Mutating a minibinder against a Streptomyces methyltransferase

A leucine at the end of a target strand stands out in this site, with side chains from a binder strand and binder helices gathered around it. The target is an S-adenosyl methyltransferase from Streptomyces, and the binder has 80 residues. Every structure and outcome here is a computed view of the interface, not a laboratory measurement.

Target sequence: MHDPDAILERAARTLDFSRPVALTMLGVVNFIMDTDRARAIVRRLLDGVPSGSYLVISHPTTEVDGEAMTEAVRYWNSQGSAPMTLRTREELLRLFDGVDVLEPGVVSCSRWRPAPSGKDEIVDVTHFCGVAKKP

Starting binder: MSEIEILELFEVEVDGEVLDVALPDPDNLGEQKKFLESLDKNSPEYKAFSIYLKGLKFIQGSEEGAKEFIKEIFKKIRNN

Predicted starting complex, target first:
Amino acid sequence: MHDPDAILERAARTLDFSRPVALTMLGVVNFIMDTDRARAIVRRLLDGVPSGSYLVISHPTTEVDGEAMTEAVRYWNSQGSAPMTLRTREELLRLFDGVDVLEPGVVSCSRWRPAPSGKDEIVDVTHFCGVAKKP
Amino acid sequence: MSEIEILELFEVEVDGEVLDVALPDPDNLGEQKKFLESLDKNSPEYKAFSIYLKGLKFIQGSEEGAKEFIKEIFKKIRNN
């Protein structure tokens, strides 16, 4: 995920950019170690799509099982794999600059508009997600 | 450095409008699964990475899992 112009060019071969699209980045932005660069990449992708398009991001976090998550990522990075990082809710919100973040904001994926039921067992998962609409 | 390929294009409906969805394939999902399987199951590394991967599998445990997650999101937007 380091050349958003190439991504948009490939998408344009199939997508109709005369109407809104959904940009979905599930477990992808965590491989962009620098948050400012991640923000720039997301902004470039958003610049290539029309108003009314959606952005969906999911991302591993330190805020659920953070000790285990930190060790998991530390070990993964130590073994010569493509490096990744964890992000807090606040860091993830910075990726949504300039777009209308839908309620409930950036939350554990299990808590993003869960089914209305008497479930006593909604359990946070180790990935957060957020959904936004491009104004 | 991983390159992202668009895995699947599909349509969802939001408020009477059809919305094309681009679902990038994170080229490392299979690599992450293989990484876990290579670890000693009794090791602290295995236990930690199992927790990480369980969270990832909630969203995209398979190609169809990721599509269903996205379809559910847009279904919930439509109901708002």
């Amino acid at each position: 995920m380091h050349d958003p112009d190439a991504i948009l060019e490939r998408a344009a071969r199939t997508l109709d950019f005369s109407r809104p699209v959904a940009l979905t980045m599930l477990g992808v932005v965590n491989f962009i170690m620098d948050t400012d660069r991640a923000r720039a990449i997301v902004r470039r992708l958003l610049d290539g799509v029309p108003s009314g398009s959606y952005l969906v991001i999911s991302h591993p976090t330190t805020e659920v099982d953070g000790e285990a998550m930190t060790e998991a990522v530390r070990y993964w990075n130590s073994q010569g794999s493509a490096p990744m990082t964890l992000r807090t809710r606040e860091e993830l919100l910075r990726l949504f600059d300039g777009v209308d973040v839908l309620e409930p904001g950036v939350v554990s994926c299990s808590r993003w508009r869960p089914a209305p039921s008497g479930k006593d067992e909604i359990v946070d998962v180790t990935h957060f997600c957020g959904v936004a609409k491009k104004p | 450095m991983s390159e992202i390929e668009i895995l699947e294009l599909f349509e969802v409906e939001v408020d009477g409008e059809v919305l094309d969805v681009a679902l990038p394939d994170p080229d490392n999902l299979g690599e992450q699964k293989k990484f876990l399987e290579s670890l000693d199951k009794n090791s602290p590394e295995y236990k930690a990475f199992s927790i990480y991967l369980k969270g990832l599998k909630f969203i995209q445990g398979s190609e169809e899992g990721a599509k269903e997650f996205i379809k559910e999101i847009f279904k919930k937007i439509r109901n708002n």

Mutations are always in the binder. Each variant is made from, and compared with, the baseline, meaning the best design so far.

1. Is Ile51→Leu + Phe69→Leu a stronger binder, a weaker one, or no different? Far weaker, by prediction. Leu51 stays on target Asp65 and trades target Ala68 for Thr126. Phe69 rested against target Leu26 and Cys109, whereas Leu69 finds no steady partner. The smaller side chain may fall short of this hydrophobic patch, though neither mutation is tested alone.

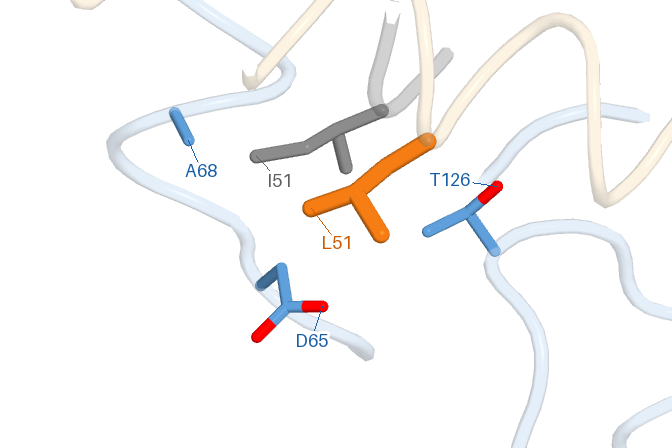
Ile51→Leu, with the old side chain gray, the new one orange, and target Asp65, Ala68 and Thr126 blue. Only one of the repeated predictions is pictured each time, with dashes for its possible hydrogen bonds; the description keeps to bonds found in a majority of the models.

2. Should Glu3→Gln + Lys76→Glu leave binding intact or change it? Predicted binding stays about intact, and the baseline stands. Position 3 loses only a glancing touch on target Arg10. Glu76 gives up lysine's hydrogen bond to the backbone of target Arg113, but keeps its packing and its own backbone bond there, which may be enough.

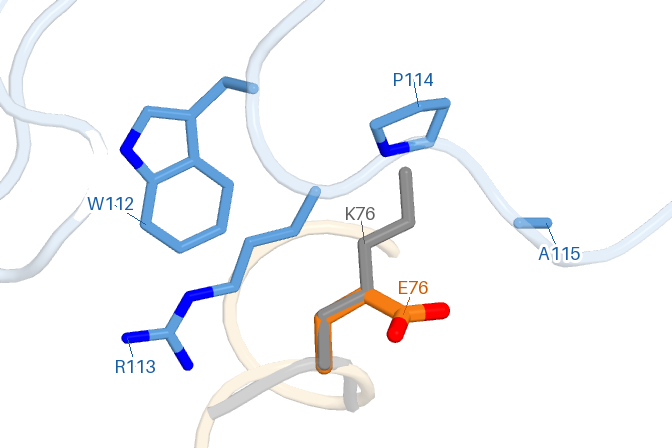
Lys76→Glu beside target Trp112, Arg113 and Pro114.

3. If the baseline acquires Leu19→Gln + Glu45→Leu, which way does binding move? Sharply downward, in the prediction. Leu19 lay against target Pro20, Val21 and Tyr54, and Glu45 against target Tyr75. The variant cannot be placed reliably, so there are no new contacts to read. A polar amide on leucine's greasy patch is one possible cause.

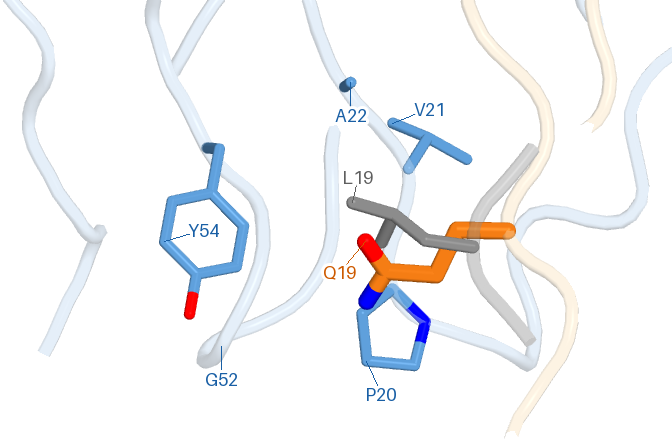
Leu19→Gln beside target Pro20, Val21 and Tyr54.

4. Where does Leu23→Met + Gln32→Ile + Tyr52→Ala + Phe74→Val belong: stronger, weaker or unchanged? It is predicted to be much weaker, with no dependable binding arrangement. Leu23 touched target Leu26, and Gln32 target Trp76. Tyr52 covered target Pro60, Met69 and Met84, while Phe74 covered target Ala22, Tyr54 and Val56. Removing both rings plausibly leaves hollows, but the blame cannot be divided.

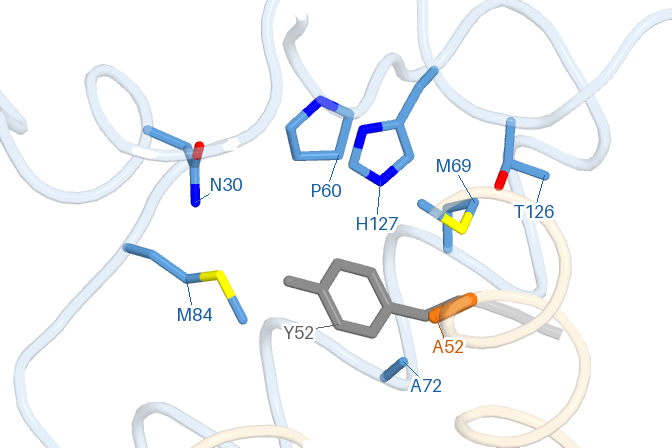
Tyr52→Ala beside target Pro60, Met69 and Met84.

5. Would Ala22→Leu + Gln32→Val + Ile59→Trp + Ala66→Val preserve binding or alter it? The modelled binding worsens. Leu22 adds packing on target Ala11 and Leu23, Val32 keeps target Trp76, and position 66 loses a faint contact. Trp59 holds target Leu26 but loses isoleucine's contacts with target Cys109 and His127, so its bulky ring may fit poorly.

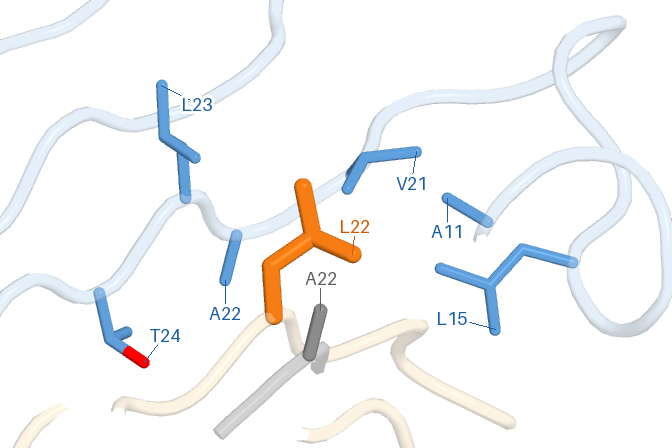
Ala22→Leu beside target Ala11, Ala22, Leu23 and Thr24.

6. Suppose the baseline takes Gln32→Phe + Phe35→Leu + Phe58→Asp + Phe74→Tyr: where does binding go? It is expected to fall a long way. Phe32 gains packing, and Leu35 and Tyr74 keep their predecessors' partners. Asp58, however, abandons target Cys109, Ser110 and Val125. Replacing a ring with a short, charged group on this largely nonpolar surface is the likeliest cost.

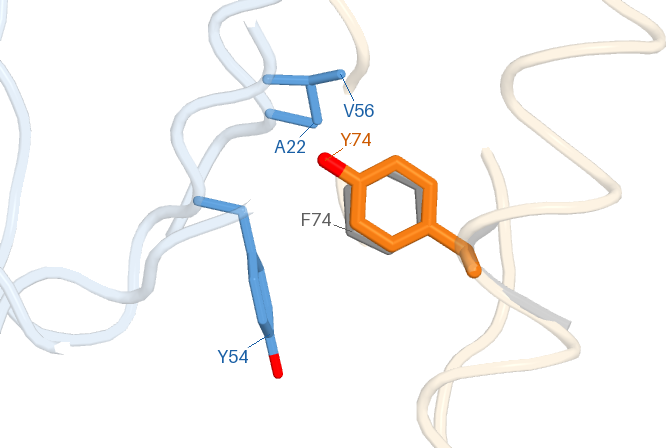
Phe74→Tyr beside target Ala22, Tyr54 and Val56.

7. Does Leu9→Ala + Asp20→Gln + Pro24→Leu + Ile51→Lys count as stronger, weaker or the same? Stronger, as computed, and it becomes the baseline. Ala9 still touches target Thr14 and Leu15. Gln20 trades a salt bridge with target Arg19 for hydrogen bonds to the backbone of target Asp16, Arg19 and Pro20. Leu24 has the backbone NH that proline lacks, and pairs with target Thr24 and Leu26 while packing against target Met1, Ile7 and Met25. Lys51 forms a salt bridge with target Asp65, which isoleucine merely touched. Longer strand pairing is an attractive explanation, but the credit belongs to the set.

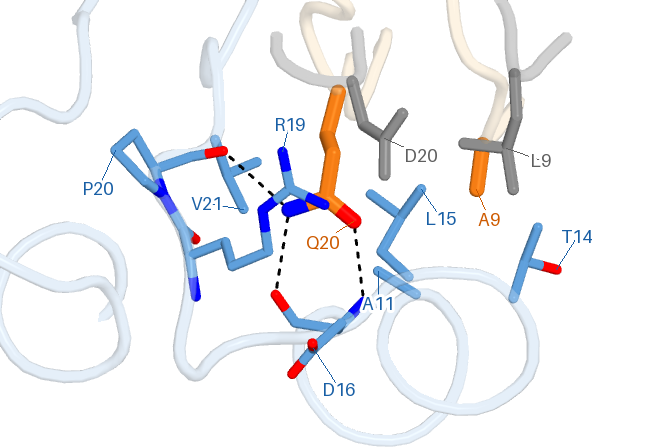
Asp20→Gln and Leu9→Ala beside target Thr14, Leu15, Asp16 and Arg19.

8. Should Glu3→Lys + Phe35→Leu + Pro44→Glu + Tyr52→Ser leave binding as it is? The prediction is a change for the worse. Lys3 only grazes target His2, Leu35 loses target Gln79, and position 44 remains marginal. Ser52 keeps target Met69 and hydrogen-bonds to target His127, but no longer reaches target Pro60. As with alanine, too little bulk may be the trouble.

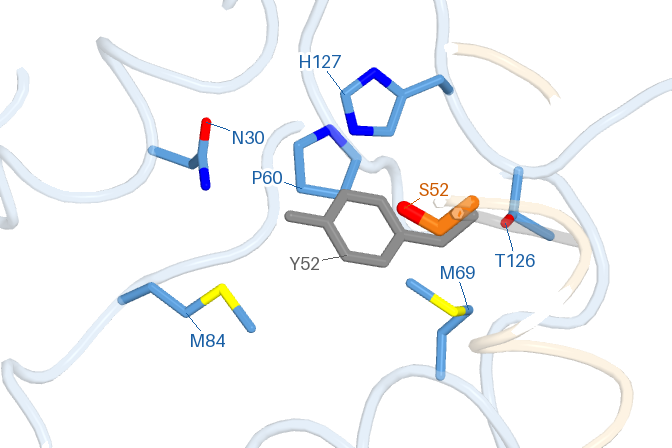
Tyr52→Ser beside target Pro60, Met69, Thr126 and His127.

9. With Met1→Gln + Leu23→Val + Lys51→His + Ile70→Leu, which direction would binding take? Downward, according to the prediction. Binder position 1 has no steady partner either way, and His51 loses the salt bridge to target Asp65. Val23 loosens its hold on target Thr24 and Leu26, as Leu70 does on target Thr24. Thinner packing over that strand may contribute.

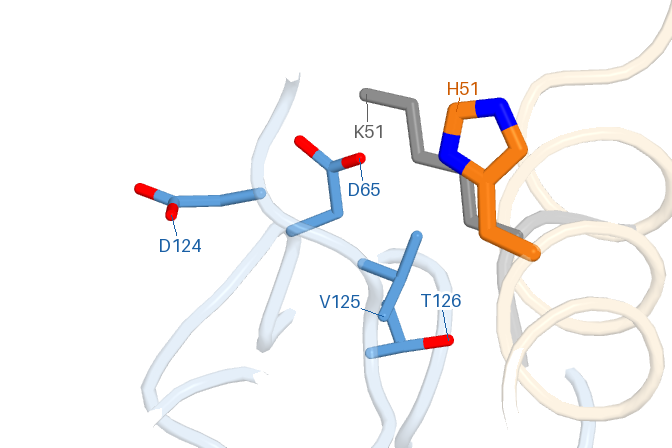
Lys51→His beside target Asp65, Val125 and Thr126.

10. Stronger, weaker or unchanged: which describes Leu7→Met + Ala22→Gln + Phe35→Leu + Asn80→Pro? Predicted binding is about unchanged, so none is kept. Met7 retains target Arg10 and Ala11, Gln22 preserves the strand pairing while adding some packing, and position 80 still just brushes target Arg113. Leu35 again loses target Gln79, which suggests it was not the main problem in variants 6 and 8.

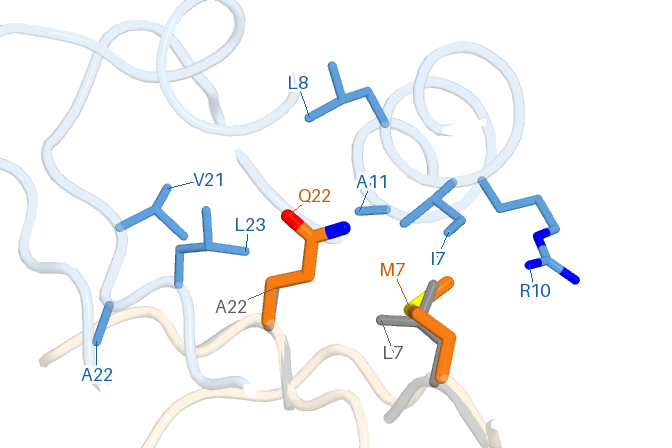
Ala22→Gln and Leu7→Met beside target Arg10, Ala11 and Leu23.

11. Will Ile4→Ser + Ala9→Val + Gln32→Gly + Lys51→Leu shift binding or leave it intact? It is modelled as roughly intact, and the baseline stays. Val9 keeps alanine's partners, but Ser4 leaves target Phe31, Gly32 leaves target Trp76, and Leu51 replaces the salt bridge to target Asp65 with packing. Either these contacts are dispensable or gains along the binder's second strand offset them. Leucine's apparent tolerance here also points toward position 69 in variant 1.

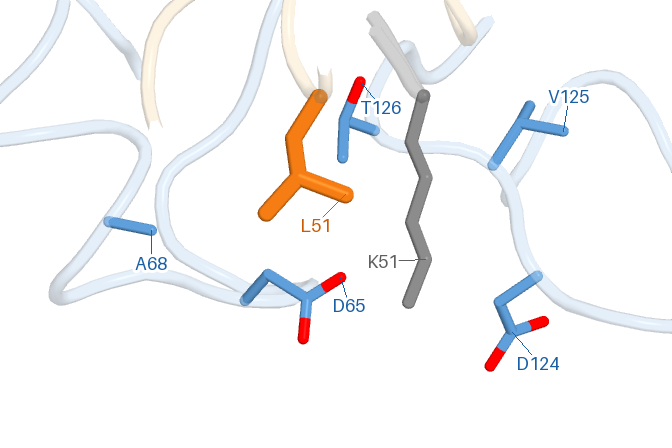
Lys51→Leu beside target Asp65, Ala68 and Thr126.

12. If Leu23→Phe + Pro26→Arg + Gln32→Trp + Pro44→Tyr enters the baseline, how does binding move? Computed binding goes down. Phe23 and Trp32 keep the old partners, Arg26 shifts from target Val28 to Phe31, and Tyr44 reaches target Glu71. Meanwhile binder Ile4 loses target Phe31, and binder Glu5 loses target Met1. The contacts offer no clear single cause.

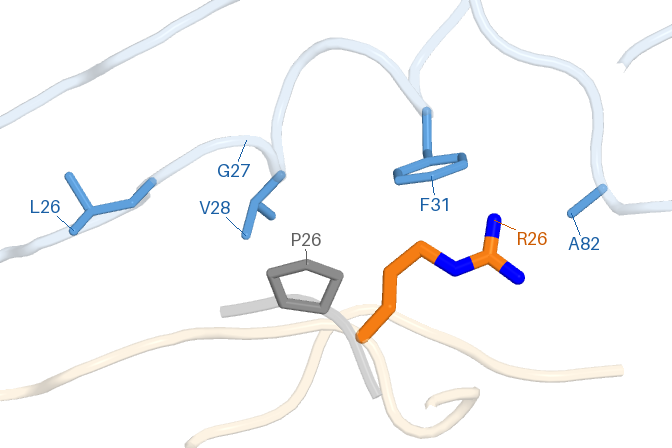
Pro26→Arg beside target Gly27, Val28 and Phe31.

13. Is Asp25→Ile + Tyr52→Met stronger, weaker or level? It is predicted to be stronger, and both mutations carry forward. Asp25 only skimmed target Leu26, whereas Ile25 packs against it, and binder Leu56 joins in. Met52 retains target Pro60 and Met69, though it packs less on target Thr126 and His127. Position 52 thus seems to need nonpolar reach more than a ring, although the gain could come from either mutation.

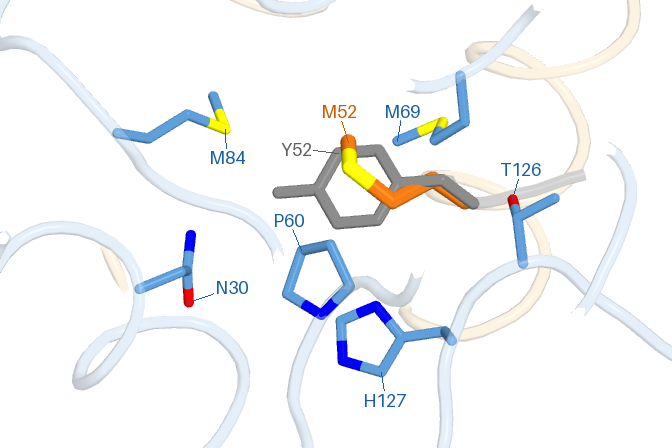
Tyr52→Met beside target Pro60, Met69 and Thr126.

14. Does Ile4→Leu + Glu5→Tyr change binding or leave it alone? It leaves predicted binding about the same and is not adopted. Leu4 keeps target Phe31 and adds target Ala82. Tyr5 swaps a hydrogen bond to the backbone of target Met1 for one to target Arg10, and also touches target Ile7. These exchanges appear to balance.

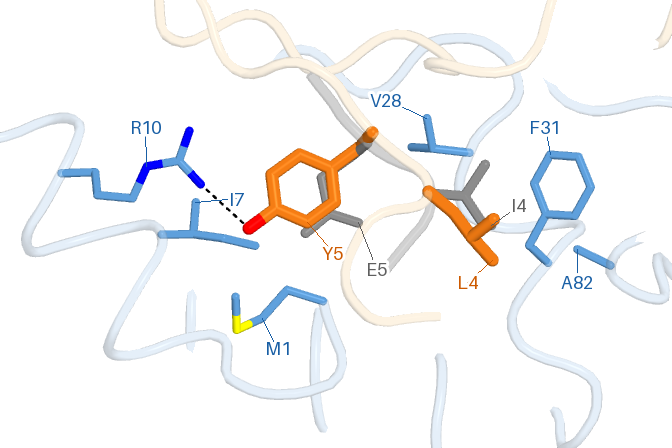
Glu5→Tyr and Ile4→Leu beside target Met1, Arg10, Phe31 and Ala82.

15. Given Phe69→Tyr + Ile77→Leu, where would binding head? Probably nowhere: the prediction is flat and the baseline remains. Tyr69 stays on target Leu26, which leucine at this position failed to do. Leu77 keeps target Tyr54 and Trp112 but loses target Leu102. Both swaps roughly conserve size, which may explain their mildness.

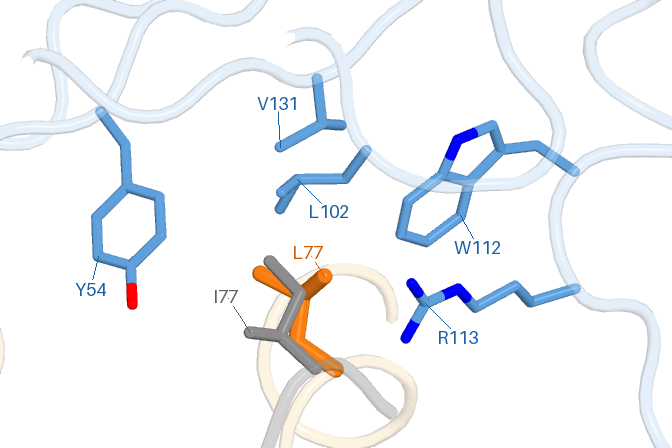
Ile77→Leu beside target Tyr54, Leu102 and Trp112.

16. Which bin takes Ile70→Met + Asn80→His: stronger, weaker or no change? Stronger, as modelled, making it the new baseline. Met70 maintains the packing on target Thr24 that Leu70 had loosened. His80 keeps asparagine's contact with target Arg113 and adds a hydrogen bond. Binder Leu19, Phe74 and Ile77 also change partners, so the benefit may come from the new bond, the repacking or both.

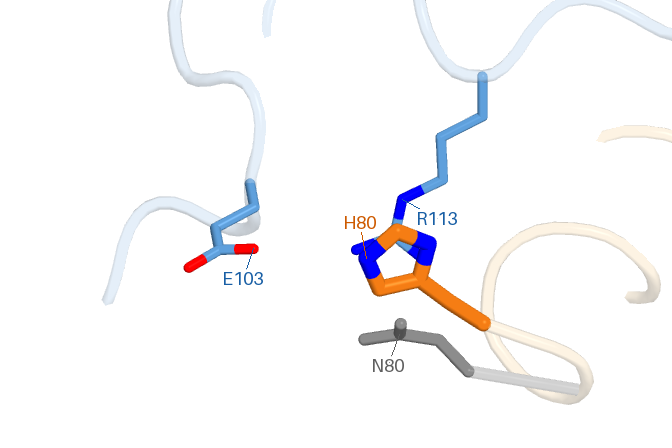
Asn80→His beside target Glu103 and Arg113.

The best design overall is variant 16, which accumulates Leu9→Ala + Asp20→Gln + Pro24→Leu + Asp25→Ile + Ile51→Lys + Tyr52→Met + Ile70→Met + Asn80→His. It is predicted to bind far better than the start, with a confidently modelled interface.

Final binder: MSEIEILEAFEVEVDGEVLQVALLIPDNLGEQKKFLESLDKNSPEYKAFSKMLKGLKFIQGSEEGAKEFMKEIFKKIRNH

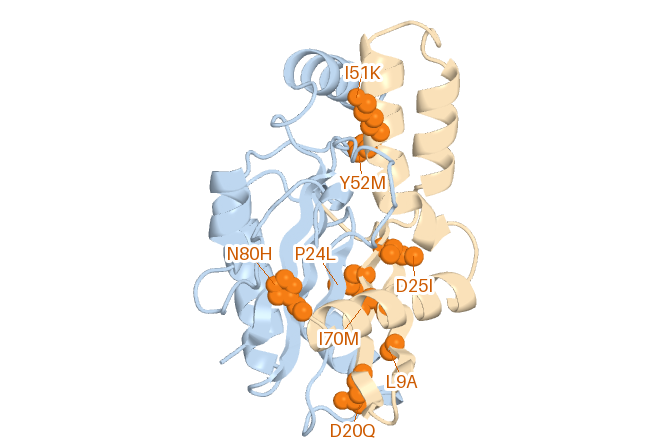
The whole final complex, with the target pale blue, the binder pale orange, and side chains that differ from the start as orange spheres.

The predictions favor a binder strand that pairs with target Ala22, Thr24 and Leu26 through binder positions 20, 22 and 24. Glutamine suits position 20, where it reaches the neighboring target loop, and leucine at 24 offers both a backbone NH and a nonpolar side chain. They also favor hydrophobic cover around target Thr24 and Leu26, supplied by binder Leu23, Leu56, Phe58, Ile59, Met70 and an aromatic ring at 69.

Elsewhere, the favored design has a long nonpolar side chain at 52 for target Pro60 and Met69, aliphatic residues at 19 and 77 for target Tyr54, a hydrophobic residue at 35 for target Tyr75 and Trp76, and a hydrogen-bonding partner at 80 for target Arg113. Lysine at 51 complements target Asp65 but appears optional, and binder positions 4, 5 and 32 look tolerant. Because the mutations came in groups, the cautions are inferences: avoid small residues at 52, aspartate at 58, tryptophan at 59, a polar residue at 19, replacing binder Leu23, and shrinking the rings at 69 or 74.